The target is the putative pre-16S rRNA nuclease from Pelagibacter ubique.

Target sequence: MITIEDFKIKHTNKVRFIGLDLGSKRIGVSICDERQSIATPFKTINKTNTNELIDELKIIIKDNNIGGIIVGNPVNMDGSLGRSAQSVNDVASNISKSIDLPVILWDERLSTVGAFNLSSLLDVNVSKRVKTIDQNAAAFILQGAIDFLNN

Starting antibody Fv, numbered sequentially along each chain: VH: EVQLVESGGGLVQPGGSLRLSCAASGFTFSSYYMNWVRQAPGKGLEWVGEIRNKALSYTTHYAESVKGRFTISRDDSKNSLYLQMNSLKTEDTAVYYCARGPEYILGSGWYSDYFDPWGQGTTVTVSS VL: DIVMTQTPLSLSVTPGQPASISCKSSQSLLDSDGKTYLNWVLQKPGQSPQRLIYEVSKRFSGVPDRFSGSGSGTDFTLKISRVEAEDVGVYYCMQDIQHPTFGQGTKLEIK

Structure prediction before any mutation:
């Protein structure tokens, strides 16, 4: 894994990133455009162990020209790593060992756009929004990270 | 009847090695984090380390006091947890408990908390 | 590591009287999931430790309702409304927001 600051120096344009929300009931995936400007919900992965997750990610990476993986880091408001953040860090480390792409933890406290507002802009009914909450949270995470990278 | 039974304790000289075992029964062993906790004579409880479950690729974590000297492993096919203790010191003298941590499922979170059950303990004495 | 500090370290109580044990953590035990990861553990004489309270105030199955936990953030209390002979032992607070750490223990004795 590398820091987002190091990634900002080293990253190249013309590839897409995916965002992962590992802290919800299901694993949410988002994707951005090749200009790395807009993150959108992509899919939900329903796998129960890290090896199965990694297999699914490899398919997504190959099919979508992915050059980096942004993982939401649910640190506590005081900056400490709680139980949730520690499990996310373990999964992200295993992804980084198995997938030959940059894996970056993004501090979720730094993101300002709510996933619910994104669903409303897409004119999705309330029942559908509930079912895509994981994908919207992943988009919120990825959008925060790419906004940081472009400033 | 969820049970944890430790074995392998004994008397060992400083600098020596010892391997503890914990036999688990009555639950789906592979779904749970497993832990070692120790208690020095007349003292309180001290967490020694943890091995996570299959969902987190069996990652291990250790108390600073034992890092580099102790190794936790597990064999899910035998429902067994192990503690390999090397370079033993007199301050490692304690009753060592096997303790079941939480059940964790990727993306869903925690289904239980620390620690239930505890084993009966096995005594390690490090003395000249 | 998160340091857990208990007071008192020893408590001698007449049967039927209340008891109160305080626990302070060196940092907040509130996780981003909204739960507070503070537990109480009892070790009776000659026995292995056993769970008493989880998530600050929730009693583990089979724990009598005379045991109650309270607190938030970094300050927590275990209360026994009426101490009975079977309550003797050492009480530990424990955090599991990170790798678990324990308080020093409070030894409860009957006068």
């Amino acid at each position: 894994m590398i820091t987002i600051e190091d990634f900002k120096i080293k990253h190249t344009n013309k590839v897409r990133f995916i965002g992962l929300d590992l802290g919800s009931k299901r694993i949410g995936v988002s994707i951005c455009d090749e200009r790395q400007s807009i993150a959108t919900p992509f899919k939900t992965i329903n796998k129960t162990n890290t090896n199965e997750l990694i297999d699914e990610l490899k398919i997504i990476i190959k099919d979508n020209n992915i050059g980096g993986i942004i993982v939401g880091n649910p640190v506590n408001m005081d900056g400490s790593l709680g139980r949730s953040a520690q499990s996310v860090n373990d999964v992200a480390s295993n992804i980084s060992k198995s997938i030959d792409l940059p894996v970056i933890l993004w501090d979720e406290r730094l993101s300002t756009v709510g996933a619910f507002n994104l669903s409303s802009l897409l004119d999705v009914n309330v029942s559908k929004r509930v079912k895509t909450i994981d994908q919207n949270a992943a988009a919120f995470i990825l959008q925060g990270a790419i906004d940081f990278l472009n400033n | 009847e969820v049970q944890l039974v430790e074995s392998g304790g004994g008397l060992v000289q400083p600098g020596g090695s010892l391997r503890l075992s914990c036999a688990a029964s009555g639950f789906t062993f592979s779904s749970y984090y497993m832990n070692w906790v120790r208690q020095a004579p007349g003292k309180g409880l001290e967490w020694v380390g943890e091995i996570r479950n299959k969902a987190l690729s069996y990652t291990t974590h250790y108390a600073e006091s034992v890092k580099g000297r102790f190794t936790i492993s597990r064999d899910d096919s035998k429902n067994s947890l192990y503690l390999q203790m090397n370079s033993l010191k007199t301050e490692d003298t304690a009753v060592y408990y096997c303790a079941r941590g939480p059940e964790y499922i990727l993306g869903s979170g925690w289904y239980s908390d620390y620690f239930d059950p505890w084993g009966q303990g096995t005594t390690v004495t490090v003395s000249s | 590591d998160i340091v857990m500090t208990q007071t008192p370290l020893s408590l001698s109580v007449t049967p039927g009287q209340p008891a109160s044990i305080s626990c302070k953590s060196s940092q907040s035990l509130l996780d981003s999931d909204g739960k507070t990861y503070l537990n109480w553990v009892l070790q009776k004489p000659g026995q292995s430790p056993q769970r008493l309270i989880y998530e600050v105030s929730k009693r583990f199955s089979g724990v009598p309702d005379r045991f109650s936990g309270s607190g938030s953030g970094t300050d927590f209390t275990l209360k026994i409304s009426r101490v009975e002979a079977e309550d003797v032992g050492v009480y530990y607070c424990m955090q599991d927001i990170q790798h678990p750490t324990f308080g020093q223990g409070t030894k409860l004795e009957i006068k």

All structures and binding effects here are computed rather than measured.

Is a variant changing heavy-chain proline 102 to aspartate and light-chain aspartate 96 to serine expected to keep, gain or lose binding? In the starting design, our first parent, Pro102 has no stable target contact, while Asp96 forms a salt bridge with target Arg83.

Result: It probably loses binding, so the parent stays. The variant cannot be placed reliably on the target, and the effects of the two edits cannot be separated.

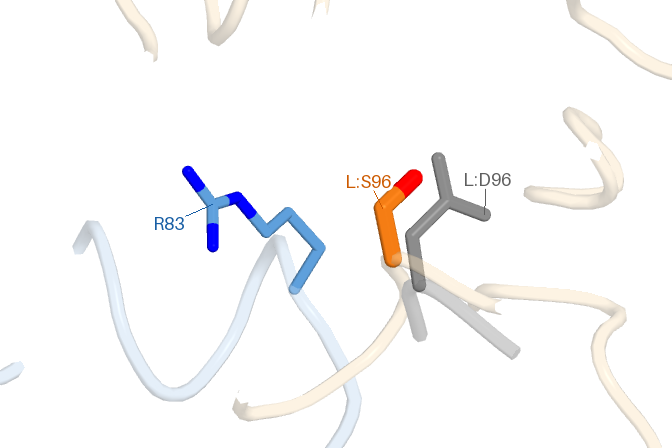
Light-chain aspartate 96 to serine beside target Arg83, with the old side chain gray, the new one orange and target residues blue. Here and below, any dashes link polar atoms that lie close in one sampled model; the text follows the consensus of the predictions, so the two can differ.

What's the binding verdict on heavy-chain glycine 101 to alanine with light-chain aspartate 96 to serine? Gly101 makes no lasting contact, and Asp96 pairs with target Arg83.

Result: Unfavorable, with weaker predicted binding, and the parent stays. No dependable pose emerges. Alanine might restrict the CDR-H3 loop, but the salt bridge is removed at the same time.

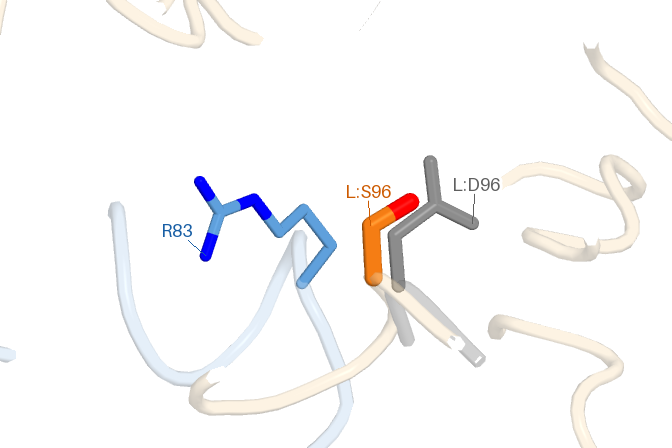
Light-chain aspartate 96 to serine, with target Arg83.

Would heavy-chain serine 112 to proline, with light-chain aspartate 96 to serine, hurt the binder's grip? Ser112 only grazes target Arg83, the partner of Asp96.

Result: No, the predicted grip improves slightly, and this becomes the parent. Pro112 and Ser96 both graze Arg83, and light-chain Asp31 now packs against it. The Asp96 salt bridge thus seems dispensable, which casts suspicion on the earlier edits at heavy-chain positions 101 and 102.

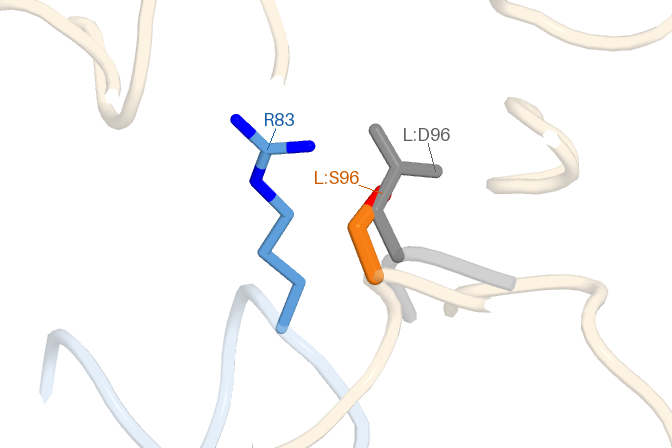
Light-chain aspartate 96 to serine, next to target Arg83.

How does a variant with heavy-chain proline 112 to serine and light-chain histidine 99 to phenylalanine compare with the parent in affinity? Pro112 brushes target Arg83, and His99 brushes target Gln86.

Result: Its predicted affinity closely matches that of the parent, which stays. Ser112 still brushes Arg83, Phe99 finds no stable contact, and light-chain Ile97 loses a backbone hydrogen bond to Gln86 at little apparent cost.

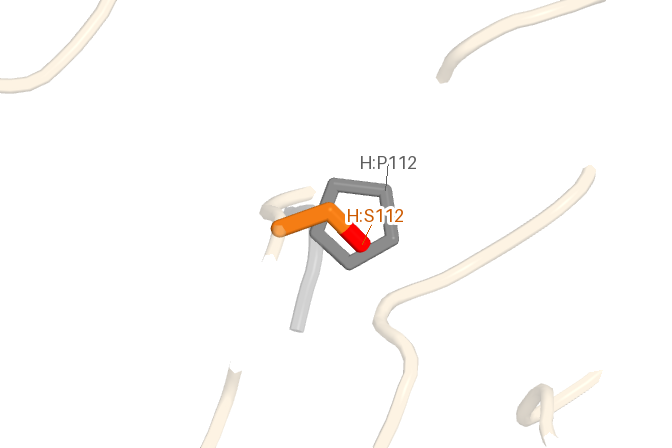
Heavy-chain proline 112 to serine, with no target residue close enough to draw.

Would a variant with heavy-chain proline 102 to glutamate and proline 112 to serine bind less well than the parent? Both prolines lightly touch target Arg83.

Result: Yes, it is predicted to bind less well and is dropped. Its pose is uncertain. Since Ser112 was just tolerated, Glu102 is the likelier cause. Both acidic replacements of Pro102 have accompanied setbacks, perhaps because proline helps shape the loop.

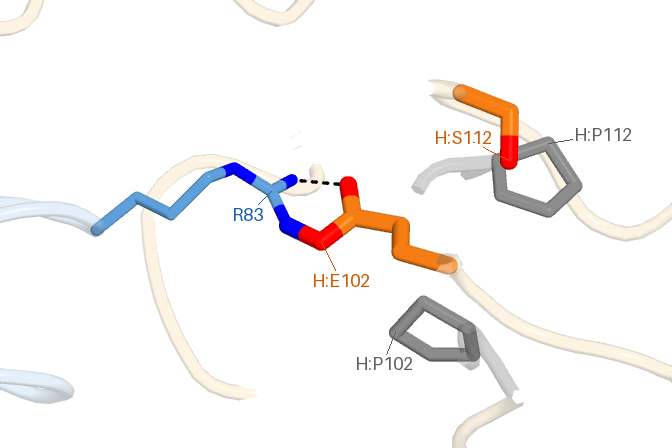
Heavy-chain proline 102 to glutamate and proline 112 to serine, with target Arg83.

Is binding kept, gained or lost when heavy-chain leucine 106 to asparagine joins light-chain aspartate 33 to leucine, tyrosine 37 to glutamate and glutamine 98 to asparagine? Leu106 nestles among target Ile27, Thr48, Asn49, Leu53 and Val91. Asp33 grazes target Ser84, Tyr37 lies against target Arg83, and Gln98 rests on target Gln86 while hydrogen-bonding to the backbone of target Leu81.

Result: A large loss is predicted, with no reliable pose, and the parent stays. Polar asparagine plausibly suits the largely hydrophobic patch poorly, and glutamate lacks tyrosine's flat packing surface, but no single edit can be blamed.

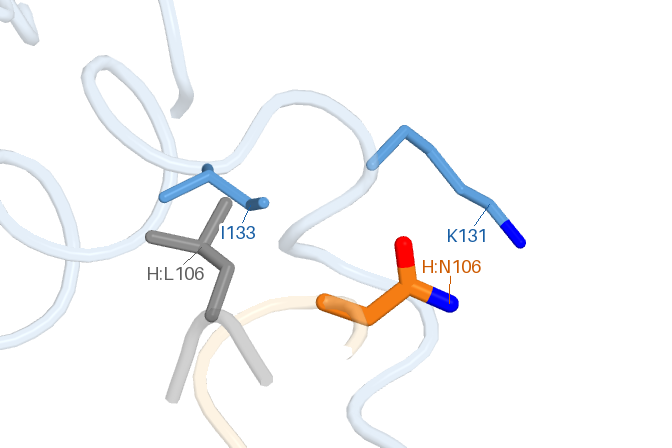
Heavy-chain leucine 106 to asparagine, with the old binder overlaid on the new pose and target Lys131 and Ile133 drawn.

What's the verdict on heavy-chain serine 108 to threonine and proline 112 to serine? Ser108 skims target Lys25, and Pro112 skims target Arg83.

Result: Indifferent, with no real change in computed binding, so the parent stays. Thr108 still only skims Lys25, suggesting that its extra methyl group adds little, and Ser112 has no lasting contact.

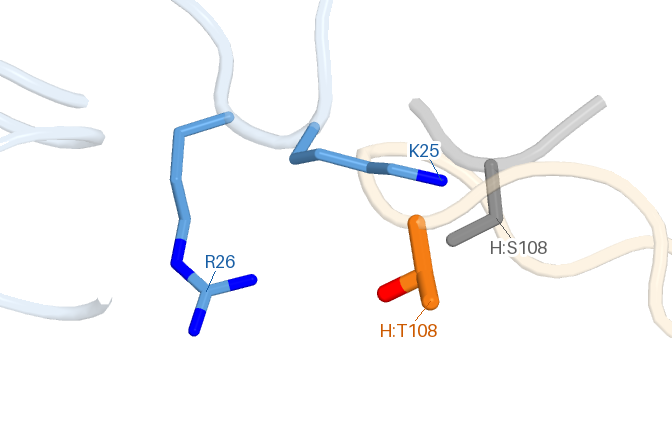
Heavy-chain serine 108 to threonine, with target Lys25 and Arg26.

Would the heavy-chain edits serine 31 to aspartate, lysine 54 to glutamate, threonine 59 to lysine and proline 112 to serine hurt the grip? Ser31 and Lys54 lack stable contacts, while Thr59 grazes target Asn94 and Pro112 grazes target Arg83.

Result: No, they are predicted to improve it, and all four carry forward. Lys59 packs against target Asp90, forms a salt bridge with it and hydrogen-bonds to target Ser93. Asp31 and Glu54 make no stable contact, and Ser112 grazes Arg83. Heavy-chain Trp110 gains packing against target Ser84, while light-chain Ile97 loses its bond to target Gln86. The new charge pair may help, but its contribution is not isolated.

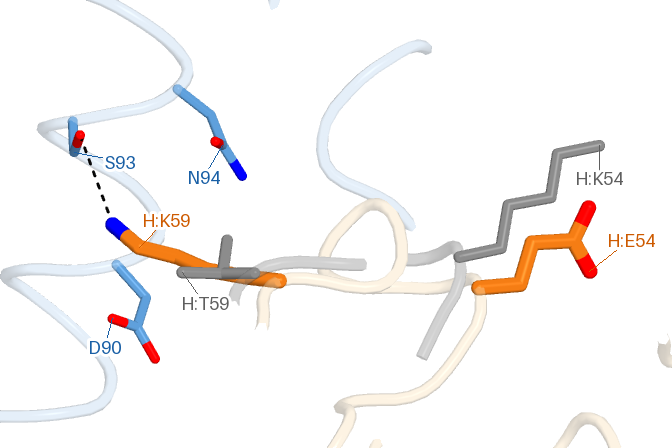
Heavy-chain threonine 59 to lysine and lysine 54 to glutamate, with target Asp90, Ser93 and Asn94.

How does affinity compare with the parent's after heavy-chain tyrosine 33 to phenylalanine and lysine 59 to threonine? Tyr33 has no lasting contact, while Lys59 engages target Asp90 and Ser93.

Result: The variant is predicted to outperform the parent and replaces it. Thr59 packs against Asp90 and hydrogen-bonds to target Asn94, so the lysine salt bridge appears unnecessary. Phe33 has no stable contact. Elsewhere in the heavy chain, Leu56 settles against target Ser87, and Trp110 trades packing against target Ser84 for hydrogen bonds to Ser87 and the target Arg83 backbone. Heavy-chain Tyr104 loses its bond to Ser87, and heavy-chain Leu106 leaves target Leu53. Removing the tyrosine hydroxyl may let neighbors resettle, though either edit could be responsible.

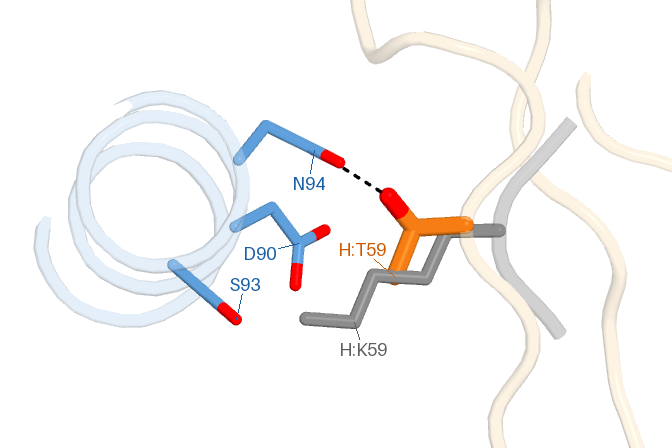
Heavy-chain lysine 59 to threonine, with target Asp90, Ser93 and Asn94.

Would heavy-chain aspartate 31 to serine alone make the design bind less well? Asp31 has no stable target contact.

Result: No, it should bind about as well, and the parent stays. Ser31 is similarly unengaged. Heavy-chain Leu56 gains packing against target Asp90 and a backbone hydrogen bond to target Asn94, without evident benefit.

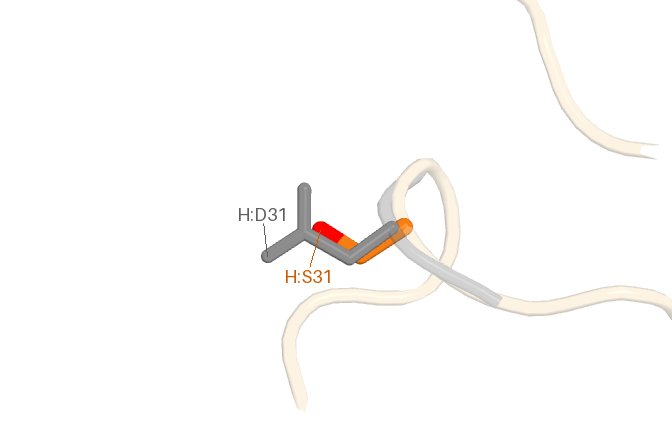
Heavy-chain aspartate 31 to serine, with no target residue near enough to show.

Should we expect binding to be kept, gained or lost with heavy-chain glutamate 54 to threonine and tryptophan 110 to aspartate, plus light-chain tyrosine 37 to glutamine? Glu54 brushes target Asn49. Trp110 packs against and hydrogen-bonds with target Arg83 and Ser87, and Tyr37 also lies against Arg83.

Result: Predicted binding falls sharply, no trustworthy pose is found, and the parent stays. Aromatic rings pack well against arginine, so removing both is a likely cause, although the three edits are not tested separately.

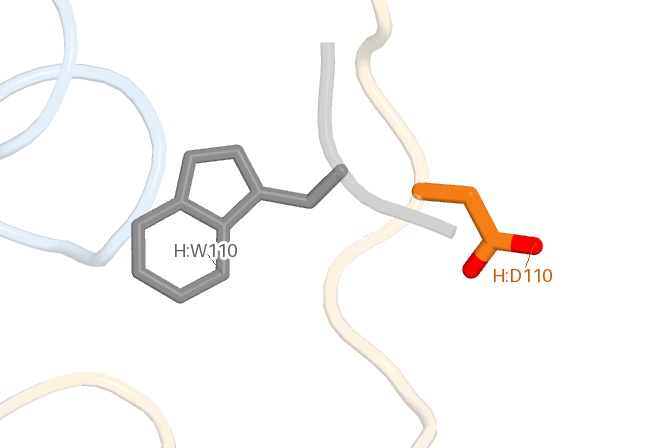
Heavy-chain tryptophan 110 to aspartate, with the old binder overlaid on the new pose and no target residue close enough to draw.

What's the binding verdict on heavy-chain serine 112 to glycine? Ser112 makes only glancing contact with target Arg83.

Result: Indifferent, with predicted binding about unchanged, so the parent stays. The Gly112 backbone hydrogen-bonds to Arg83, heavy-chain Leu106 regains target Leu53, and heavy-chain Gly107 bonds backbone to backbone with target Arg26. Added contacts do not always bring a predicted gain.

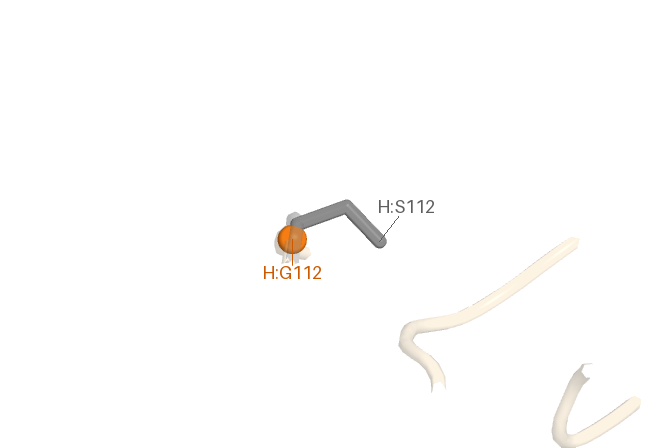
Heavy-chain serine 112 to glycine, with no target residue within drawing range.

Would heavy-chain glutamate 54 to lysine and proline 117 to tyrosine hurt the grip? Glu54 grazes target Asn49, and Pro117 has no lasting contact.

Result: No, binding should hold steady, and the parent stays. Lys54 also grazes Asn49, and Tyr117 remains unengaged. The charge reversal may matter little here because the contact is slight and its partner uncharged.

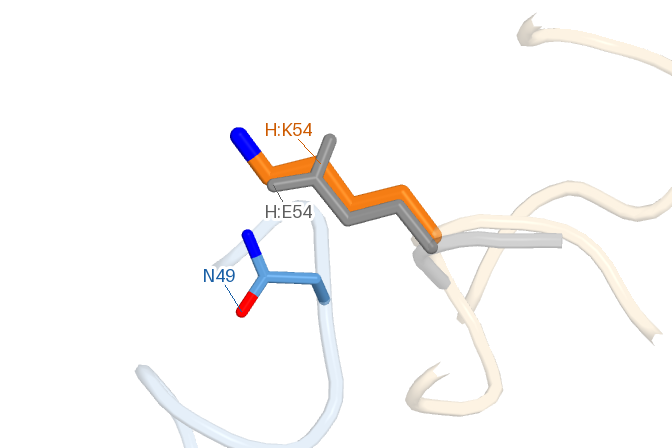
Heavy-chain glutamate 54 to lysine, with target Asn49.

How does a variant combining heavy-chain aspartate 31 to serine and glutamate 54 to lysine with light-chain histidine 99 to phenylalanine compare with the parent? Asp31 has no stable contact, Glu54 brushes target Asn49, and His99 brushes target Gln86.

Result: Its predicted affinity falls short, and it is dropped. The new residues touch the target much as the old ones do, and heavy-chain Arg52 gains a hydrogen bond to Gln86. The contacts do not explain the loss, and each edit was tolerated in another setting.

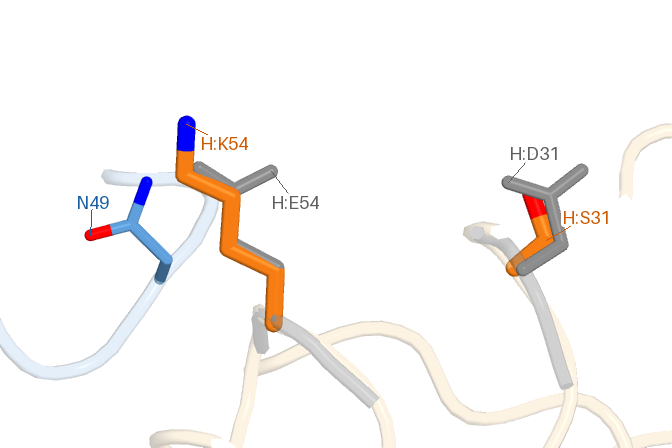
Heavy-chain glutamate 54 to lysine and aspartate 31 to serine, with target Asn49.

Would a variant pairing heavy-chain aspartate 31 to serine with serine 112 to glycine bind less well than the parent? Asp31 lacks a lasting contact, and Ser112 skims target Arg83.

Result: No, it is predicted to bind better, and both edits are kept. Ser31 remains unengaged, while the Gly112 backbone hydrogen-bonds to Arg83. Heavy-chain Ile105 now packs against target Thr48, and heavy-chain Leu106 bonds backbone to backbone with Thr48 and regains target Leu53. Glycine's flexibility may help the loop settle, but neither edit helps alone, so the gain belongs to the pair.

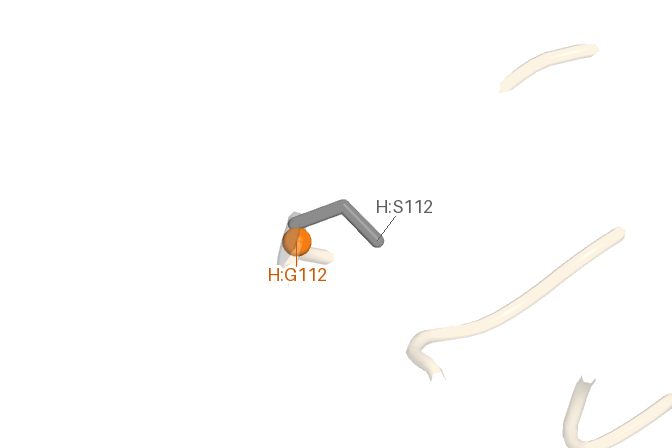
Heavy-chain serine 112 to glycine, with no target residue near enough to draw.

This last variant is the best overall: VH: EVQLVESGGGLVQPGGSLRLSCAASGFTFSSYFMNWVRQAPGKGLEWVGEIRNEALSYTTHYAESVKGRFTISRDDSKNSLYLQMNSLKTEDTAVYYCARGPEYILGSGWYGDYFDPWGQGTTVTVSS VL: DIVMTQTPLSLSVTPGQPASISCKSSQSLLDSDGKTYLNWVLQKPGQSPQRLIYEVSKRFSGVPDRFSGSGSGTDFTLKISRVEAEDVGVYYCMQSIQHPTFGQGTKLEIK

It differs from the start by heavy-chain tyrosine 33 to phenylalanine, lysine 54 to glutamate and serine 112 to glycine, and light-chain aspartate 96 to serine. It is predicted to bind far better than the start, with moderate confidence in the modelled interface.

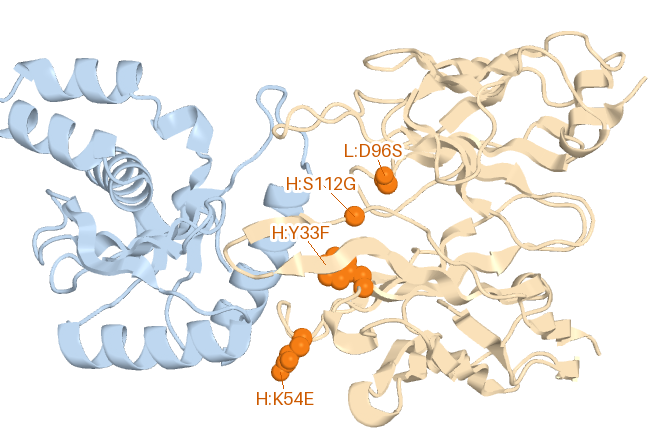
The final complex, with the target pale blue, the binder pale orange and side chains that differ from the start as orange spheres.

The predictions favor a binder that surrounds target Arg83 with aromatic rings from heavy-chain Trp110 and light-chain Tyr37, a negative charge from heavy-chain Asp113, and backbone hydrogen bonds from the small heavy-chain Gly112 and light-chain Ser96. They also favor a hydrophobic side chain at heavy-chain position 106, where leucine meets target Ile27, Thr48, Asn49 and Leu53.

Polar contacts complete the modelled interface. Target Asp90 takes a salt bridge from heavy-chain Arg52 and a hydrogen bond from heavy-chain His61, and threonine suffices beside it at heavy-chain position 59. Light-chain Asp31 hydrogen-bonds to target Asn76 and Arg83, and light-chain Gln98 to target Leu81.

The predictions disfavor variants that put acidic residues at heavy-chain position 102, alanine at heavy-chain position 101, or polar residues in place of the central leucine and aromatic rings, although all these warnings come from combined edits. Judge combinations directly, since edits that look neutral separately can raise or lower predicted binding together.